# A nanobody against a HigB toxin, one mutant at a time

The target is a bacterial HigB family toxin from a type II toxin-antitoxin system. Its binding site combines a surface of strands and loops, where valines lie among charged residues, with a helical stretch near the C-terminus that is rich in acidic and aromatic side chains.

Target sequence: MRIFFMRIVSRKAVREATAEHPEWGASLNAWYKIAKNADWKNFADVRNSWKNSDVVGRFVVFDISHNRCRLIATIKYKWRMVYIRRVLSHAEYDEEEWQKS

Starting nanobody: EVQLQASGGGLVQPGGSLRLSCAASGINVRFWSISWYRQAPGKQREVVATIGSFGRTKYQDSVEGRFTISRDMAKNTVYLQMNSLKPEDTAVYFCNARSILDPSEKYWGQGTQVTVSS

Predicted starting complex, target first:
């Protein structure tokens, strides 16, 4: 049986979020380390790796840093690819949710 | 498969209380905006209360101060505590889940009847 690790696109998004919000850095890096060392075949594997996660449409959403930010990704399981699409603060996500409600 | 199971309706006298429950499976309520809607006979369905994915709440003016929306993450369930009930609150109550990440993806529960009768 072969094990393939996920490729995260991109580490730049994690670095930029960490530079703008240093207080998230440890949690974002913990997420990154878990994700890059995972072999996610489906969402059940994702949830086993990171409990506070869910599927919403074509996205997987992760709560990071005790709900201080949300990381939104698309995951191509066949190709072992994780694409980071947005990293939003609690306030940014909540305000967008409120305005669209 | 996503399911929202609404329950807790019943017959109560004016001034009484009921607690509705919306038990979710197939989604994690942490990441969804959950609303209670109601529909009285011959009327359009209207939003009553909403709890956002980070816990921010919003109420229809006619129920503010009387109704409280809350959630229990461990049970993956959203509640509507209804106090000081009036005959005008008589309706079928529905729960709904939606997310800003995919506006086309909405889920509805089956309704639970609330009847407030003197």
């Amino acid at each position: 049986m072969r094990i393939f690790f996920m490729r995260i696109v991109s580490r730049k998004a994690v670095r930029e979020a960490t530079a703008e919000h240093p207080e998230w850095g440890a949690s974002l890096n913990a997420w990154y380390k878990i994700a890059k060392n995972a072999d996610w075949k489906n969402f059940a594997d994702v949830r086993n790796s990171w409990k506070n996660s869910d599927v919403v449409g074509r996205f997987v959403v992760f709560d990071i840093s005790h709900n201080r930010c949300r990381l939104i990704a698309t995951i191509k399981y066949k190709w072992r690819m994780v694409y980071i699409r947005r990293v939003l603060s609690h306030a940014e996500y909540d305000e967008e949710e409120w305005q669209k409600s | 498969e996503v399911q929202l199971q609404a329950s807790g309706g019943g017959l109560v006298q004016p001034g009484g209380s009921l607690r509705l429950s919306c038990a979710a499976s197939g989604i994690n309520v942490r990441f969804w905006s959950i609303s209670w809607y109601r529909q009285a006979p011959g009327k359009q369905r209207e939003v009553v209360a909403t709890i956002g994915s980070f816990g921010r709440t919003k109420y229809q003016d006619s129920v503010e101060g009387r109704f409280t929306i809350s959630r229990d993450m461990a049970k993956n369930t959203v509640y509507l505590q209804m106090n000081s009930l009036k005959p005008e609150d008589t309706a079928v109550y529905f729960c709904n889940a939606r997310s800003i990440l995919d506006p086309s993806e909405k889920y509805w529960g089956q309704g639970t009847q609330v009847t407030v009768s003197s």

All structures here were computed, and every effect rests on a model's rating of the predicted interface, not on measurement. Residues are numbered sequentially along each chain, without an antibody numbering scheme. Each mutant was made from, and compared with, the best design up to that point, called the working design.

## CDR1 and CDR2 on the strands and helix

The first substitution was N28S in CDR1, where the nanobody's Asn28 lay against the toxin's Asp54 and hydrogen-bonded to it through the backbone. The mutant ranked about the same and was set aside. Serine kept both contacts, as might be expected when the hydrogen bond needs no particular side chain.

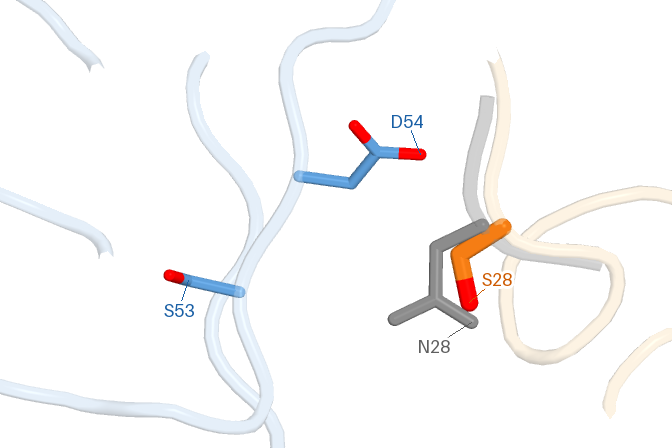
N28S beside the toxin's Ser53 and Asp54, with the old side chain gray, the new one orange and target residues blue. Throughout, dashed lines are the polar contacts of just the one model drawn; the text follows the consensus of the predictions, so the two can differ.

F31N and F54Q came together. The nanobody's Phe31 had covered the toxin's Asn52, Ser53, Asp54, Val61, Asp63 and Arg70, while Phe54 in CDR2 rested on the toxin's Asn67, Arg70, His90 and Tyr93. The ranking hardly moved, and both phenylalanines stayed. The new Asn31 hydrogen-bonded to the toxin's Asp54 and Arg70, and Gln54 to its Asn67 and His90. These polar contacts may have offset the lost aromatic packing.

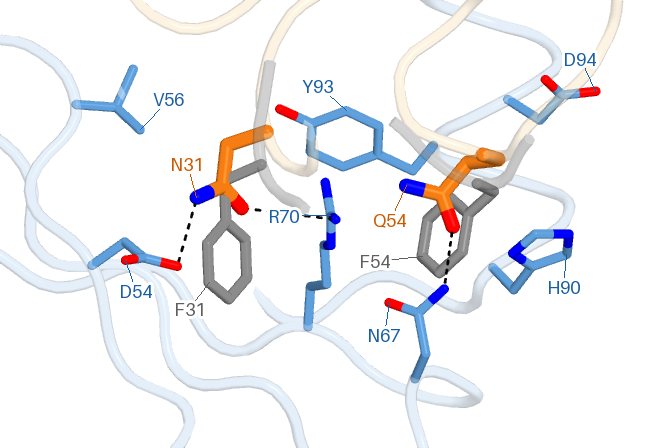
F31N and F54Q with the toxin's Asp54, Val56, Asn67, Arg70, His90, Tyr93 and Asp94.

W32I replaced a CDR1 tryptophan that leaned on the toxin's Val56. The change was expected to hurt and was dropped. Isoleucine only grazed the toxin's Glu97, and the neighboring binder residues Arg30 and Phe31 also lost contacts. The large ring probably both covered the valine and braced the loop.

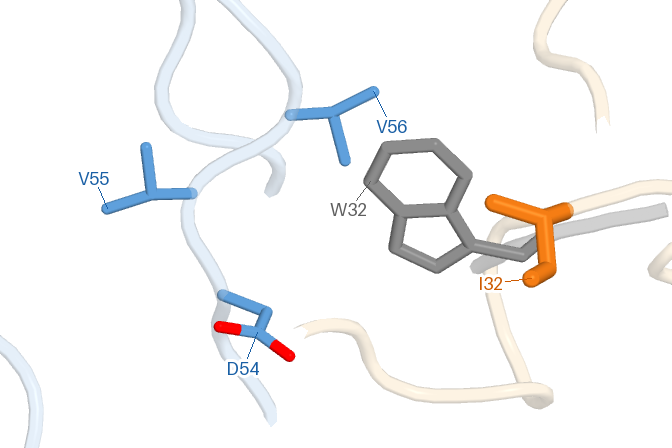
W32I near the toxin's Asp54, Val55 and Val56.

R56L altered a CDR2 arginine that formed salt bridges with the toxin's Asp94 and Glu95 and packed against its Trp98. This mutant ranked worse. Leucine still reached the tryptophan but had nothing to offer the carboxylates, the likely cause of the decline.

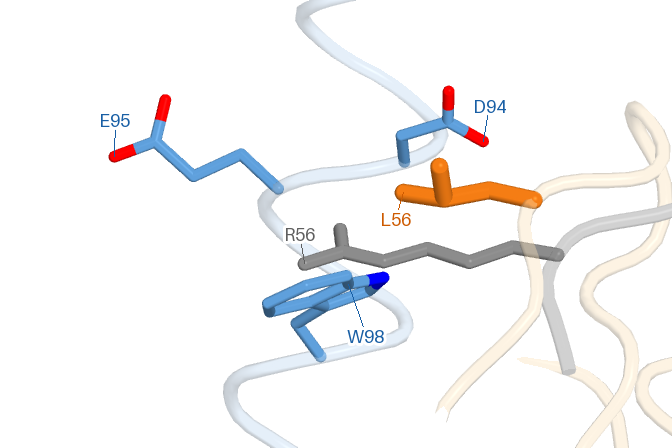
R56L with the toxin's Asp94, Glu95 and Trp98.

Nearby, K58R exchanged a binder lysine that also lay on the toxin's Trp98. No real change was predicted, so lysine remained. Arginine preserved the packing and added a hydrogen bond to the toxin's Ser101, which, at the flexible end of a chain, may be worth little.

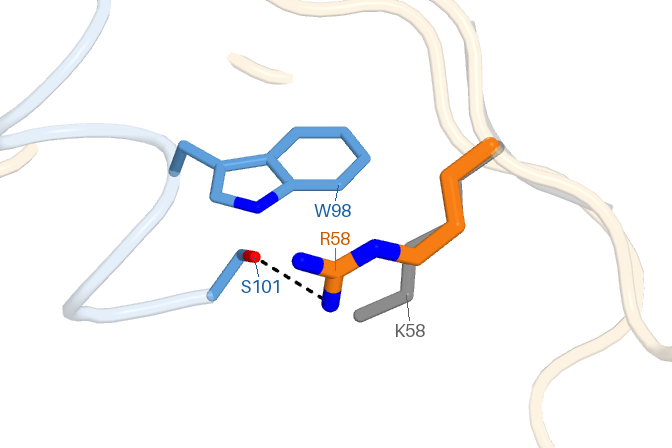
K58R beside the toxin's Trp98 and Ser101.

## The CDR loops around the toxin's Tyr93 and Asp54

S53I was paired with L101I. The nanobody's Ser53 had hydrogen-bonded to the toxin's Arg70 and Glu97, and Leu101 in CDR3 had sat among the toxin's Val56, Val61, Ile72 and Tyr93. The pair ranked worse and was not kept. Ile53 packed against the toxin's Tyr93 and made a backbone hydrogen bond to its Arg70, but no longer bonded to its Glu97. Ile101 traded the tyrosine for the toxin's Phe59. Losing a hydroxyl between charged residues is a plausible cost, although either substitution could have been responsible.

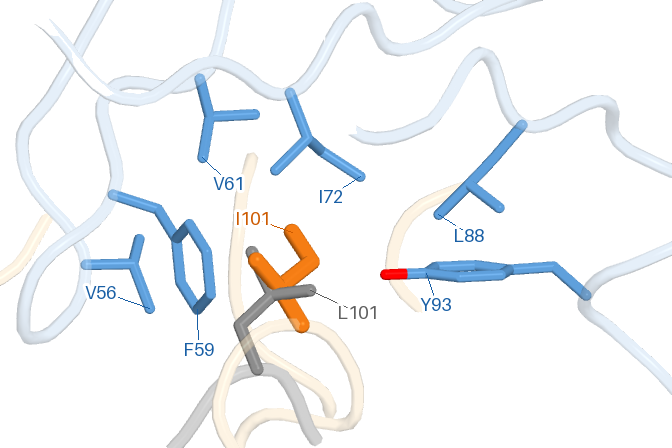
L101I among the toxin's Val56, Phe59, Val61, Ile72, Leu88 and Tyr93.

N28H returned to the binder asparagine resting on the toxin's Asp54. It ranked level with the working design, which stayed unchanged. Histidine retained the backbone hydrogen bond and also reached the toxin's Arg47, an extra contact that apparently added little.

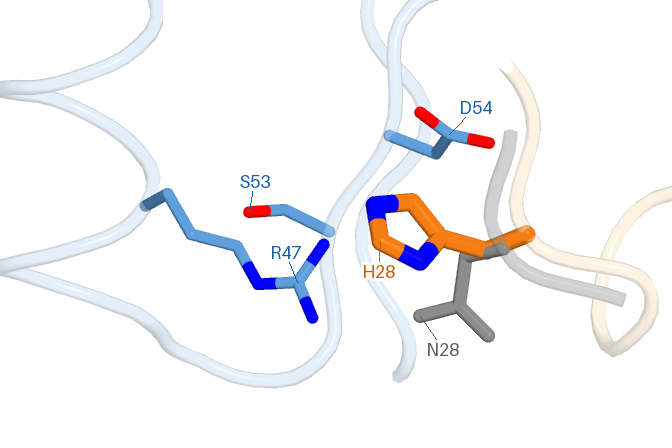
N28H with the toxin's Arg47, Ser53 and Asp54.

R98L changed a CDR3 arginine that only brushed the toxin's Ser101. The substitution was expected to hurt, and arginine was retained. Leucine made no lasting contact with the toxin, while the nanobody's Arg30 lost its bond to the toxin's Asn67. So faint an original contact does not explain the result, and the arginine may instead have supported the loops.

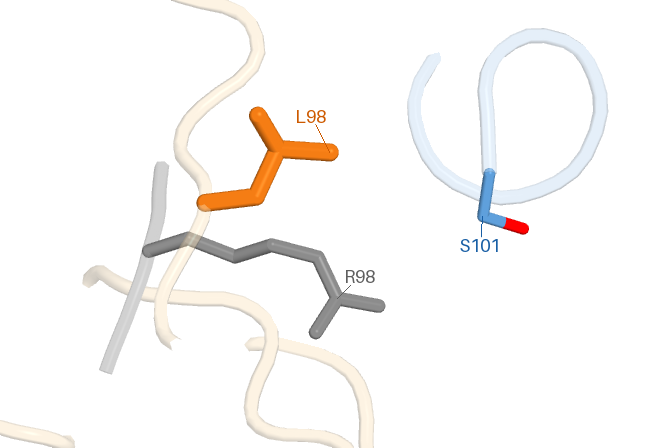
R98L near the toxin's Ser101.

I100Y enlarged a CDR3 residue that lay against the toxin's Tyr93, Glu96, Glu97 and Lys100. The mutant ranked better and became the working design. Tyrosine kept all these neighbors and added a hydrogen bond to the toxin's Glu96. A broad ring with a polar tip seems well suited to a helix face that presents both carbon surface and carboxylates.

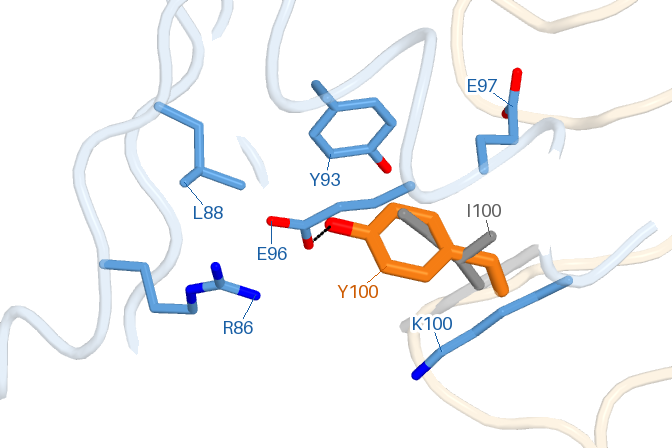
I100Y with the toxin's Arg86, Leu88, Tyr93, Glu96, Glu97 and Lys100.

N28D and S53A were then combined, altering the binder asparagine on the toxin's Asp54 and the binder serine bonded to its Arg70 and Glu97. This mutant ranked far worse and was discarded. The model could not place it with confidence, so no new contacts could be read. Aspartate might be repelled by the toxin's Asp54, and alanine lacks the serine hydroxyl, but the two effects could not be separated.

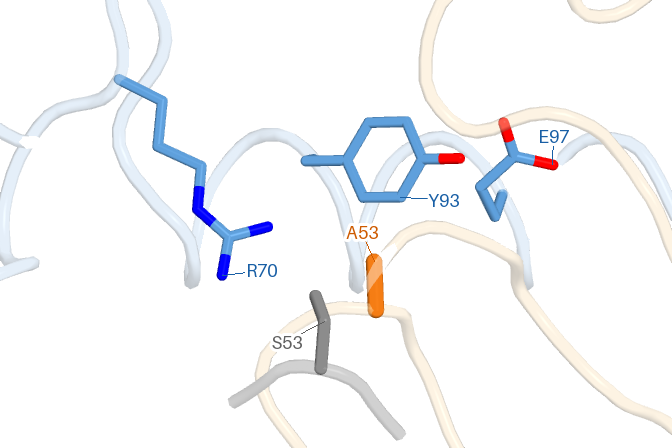
S53A with the toxin's Arg70, Tyr93 and Glu97.

## The acidic helix and the edges of CDR1

Y100K put a positive charge in place of the binder tyrosine that covered the toxin's Tyr93, Glu96, Glu97 and Lys100. It was expected to hurt considerably, so tyrosine stayed. Lysine touched only the glutamates and formed no salt bridge with them, and the nanobody's Arg56 lost its bridge to the toxin's Glu95. Opposite charge was evidently a poor replacement for the ring's packing and hydrogen bond.

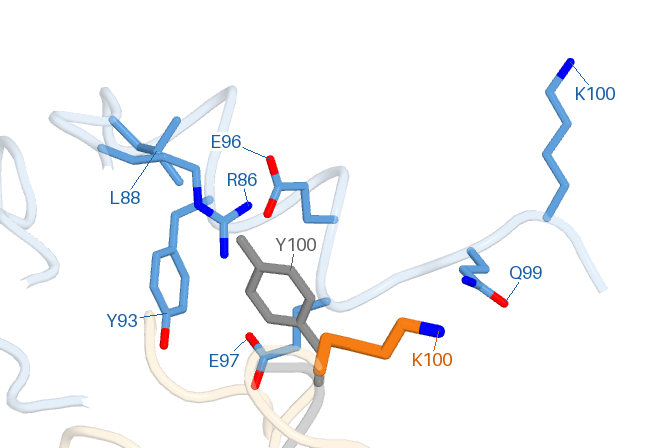
Y100K with the toxin's Arg86, Leu88, Tyr93, Glu96, Glu97, Gln99 and Lys100.

N28Q arrived with S33Y. The nanobody's Asn28 had contacted the toxin's Asp54, whereas its Ser33 scarcely reached the toxin's Glu97. Together the substitutions were expected to help, and both entered the working design. Gln28 kept the backbone bond, packed against the toxin's Arg47 and hydrogen-bonded to the backbone of its Lys51 and Ser53. Tyr33 spread across the toxin's Glu97, Trp98 and Ser101. Each longer side chain seems to have bridged a gap, but neither was tested alone.

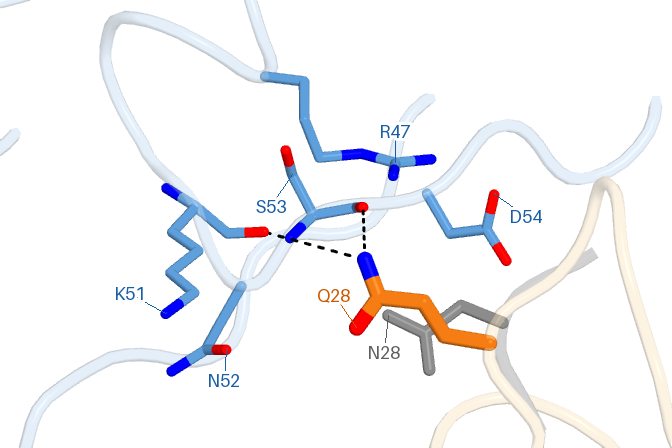
N28Q with the toxin's Arg47, Lys51, Asn52, Ser53 and Asp54.

I34V trimmed a CDR1 residue that had no stable contact with the toxin. The ranking was essentially unchanged, and isoleucine was kept. Valine likewise stayed clear of the target, so the missing methyl group presumably mattered little.

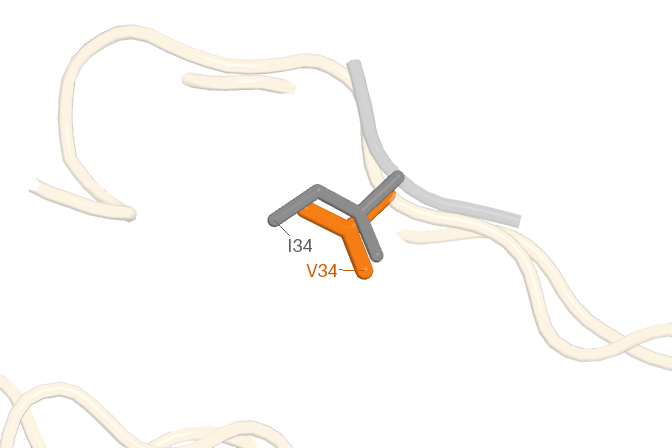
I34V, with no target residue close enough to be drawn.

R56K kept the charge of the binder arginine that bridged the toxin's Asp94 and Glu95 and lay on its Trp98. The mutant ranked worse and was dropped. Like leucine before it, lysine held on to the tryptophan but made neither salt bridge. The position appears to need the reach and forked geometry of arginine as well as a positive charge.

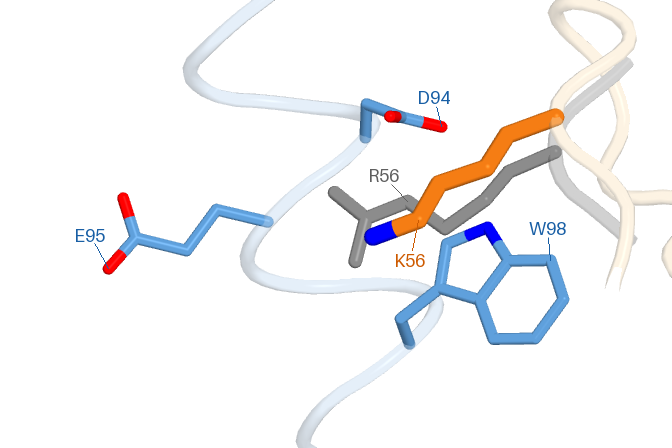
R56K with the toxin's Asp94, Glu95 and Trp98.

## CDR3 between the strands and the helix

F31E was made alongside E105Y. The nanobody's Phe31 had occupied the patch that includes the toxin's Asp54, Val61, Asp63 and Arg70, and Glu105 in CDR3 had touched the toxin's Gly57. The combination was expected to hurt badly and was rejected. No reliable pose emerged. A glutamate between aspartates could be unfavorable where neutral asparagine had been tolerated, or the tyrosine could be too bulky, and this mutant could not distinguish the two.

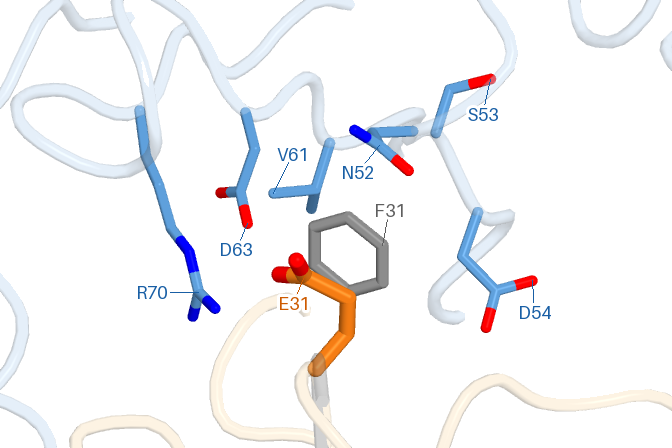
F31E, laid onto the earlier design's pose, with the toxin's Asn52, Ser53, Asp54, Val61, Asp63 and Arg70.

Y100I restored the original isoleucine in place of the binder tyrosine that lay along the helix and bonded to the toxin's Glu96. It ranked far worse, leaving the working design as it was. Isoleucine touched the same helix residues without the hydrogen bond, and the nanobody's Tyr33 lost contact with the toxin's Trp98. The two binder tyrosines may therefore help to seat each other.

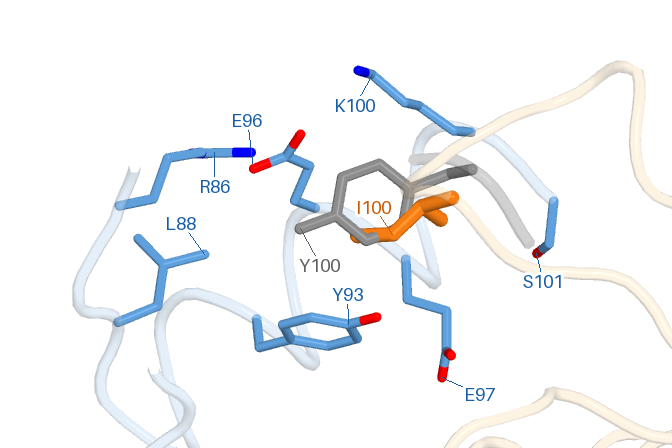
Y100I with the toxin's Arg86, Leu88, Tyr93, Glu96, Glu97, Lys100 and Ser101.

E105A shortened the binder glutamate that rested on the toxin's Gly57. This substitution was expected to help and was carried forward. Alanine packed against the toxin's Val56, as did the nanobody's Leu101 once more. The nanobody's Asp102 gained a hydrogen bond to the backbone of the toxin's Arg58 and a contact with its Phe59. A small, uncharged side chain probably let CDR3 settle closer to this surface.

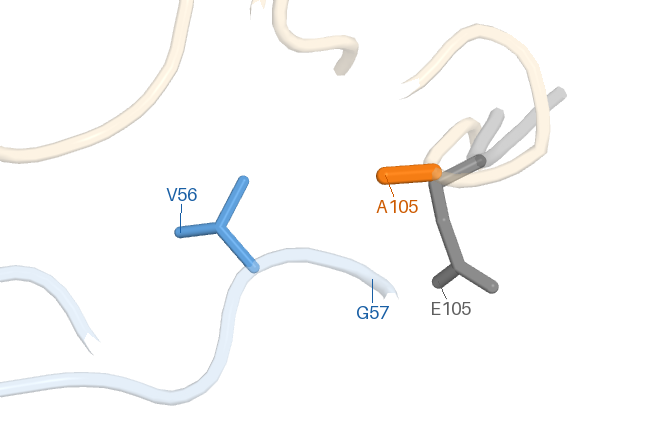
E105A beside the toxin's Val56 and Gly57.

Y100I was also tested with Ala105 in place, again removing the binder tyrosine from the toxin's Tyr93, Glu96, Glu97 and Lys100. The mutant ranked far below the working design and was not kept. The bond to the toxin's Glu96 disappeared, and the nanobody's Tyr33 and Thr50 both came away from the toxin's Trp98. The new CDR3 contacts apparently could not compensate for a looser hold on the helix.

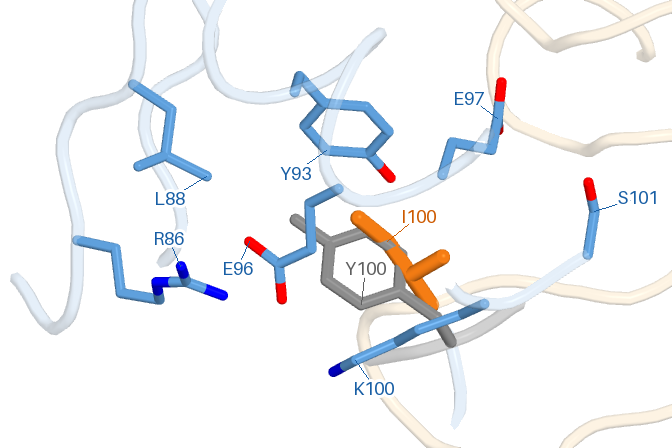
Y100I in the Ala105 background, with the toxin's Arg86, Leu88, Tyr93, Glu96, Glu97, Lys100 and Ser101.

## What the toxin asks of a binder

The best design carried N28Q, S33Y, I100Y and E105A. It ranked far better than the starting nanobody, and its interface was predicted with confidence.

Final nanobody: EVQLQASGGGLVQPGGSLRLSCAASGIQVRFWYISWYRQAPGKQREVVATIGSFGRTKYQDSVEGRFTISRDMAKNTVYLQMNSLKPEDTAVYFCNARSYLDPSAKYWGQGTQVTVSS

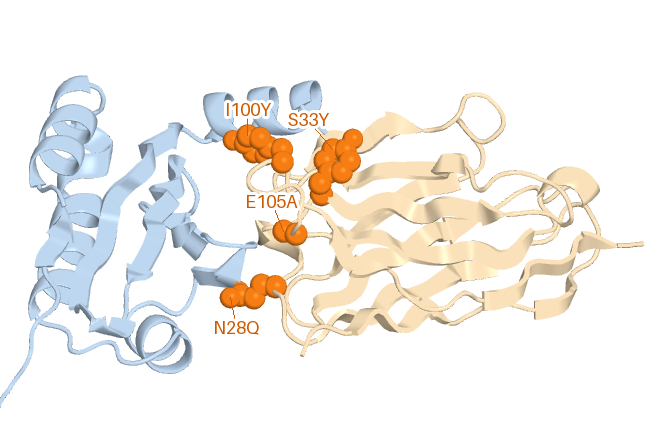
The whole final complex, with the toxin pale blue, the nanobody pale orange and the side chains that differ from the start as orange spheres.

On the toxin's acidic helix, the predictions favor side chains that both pack and make polar contacts. The clearest cases are tyrosine at binder position 100, bonded to the toxin's Glu96, and arginine at binder position 56, bridging its Asp94 and Glu95. Lysine replaced neither, and aliphatic residues also ranked worse at both.

On the strand surface, the predictions favor tryptophan at binder position 32 and a small alanine at 105, both against the toxin's Val56, with Leu101 of the nanobody covering the hydrophobic patch beside them. They also favor retaining the nanobody's Arg98, despite its marginal contact.

The nanobody's Gln28 and Tyr33 are supported only as a pair. Its Ser53 is worth keeping between the toxin's Arg70 and Glu97, though it was only ever changed along with another residue. Binder positions 31 and 54 tolerated neutral amides together, and 34 and 58 accepted conservative changes. Acidic residues at binder positions 28 and 31, near the toxin's Asp54, are best avoided, with the caveat that each appeared only in a double mutant.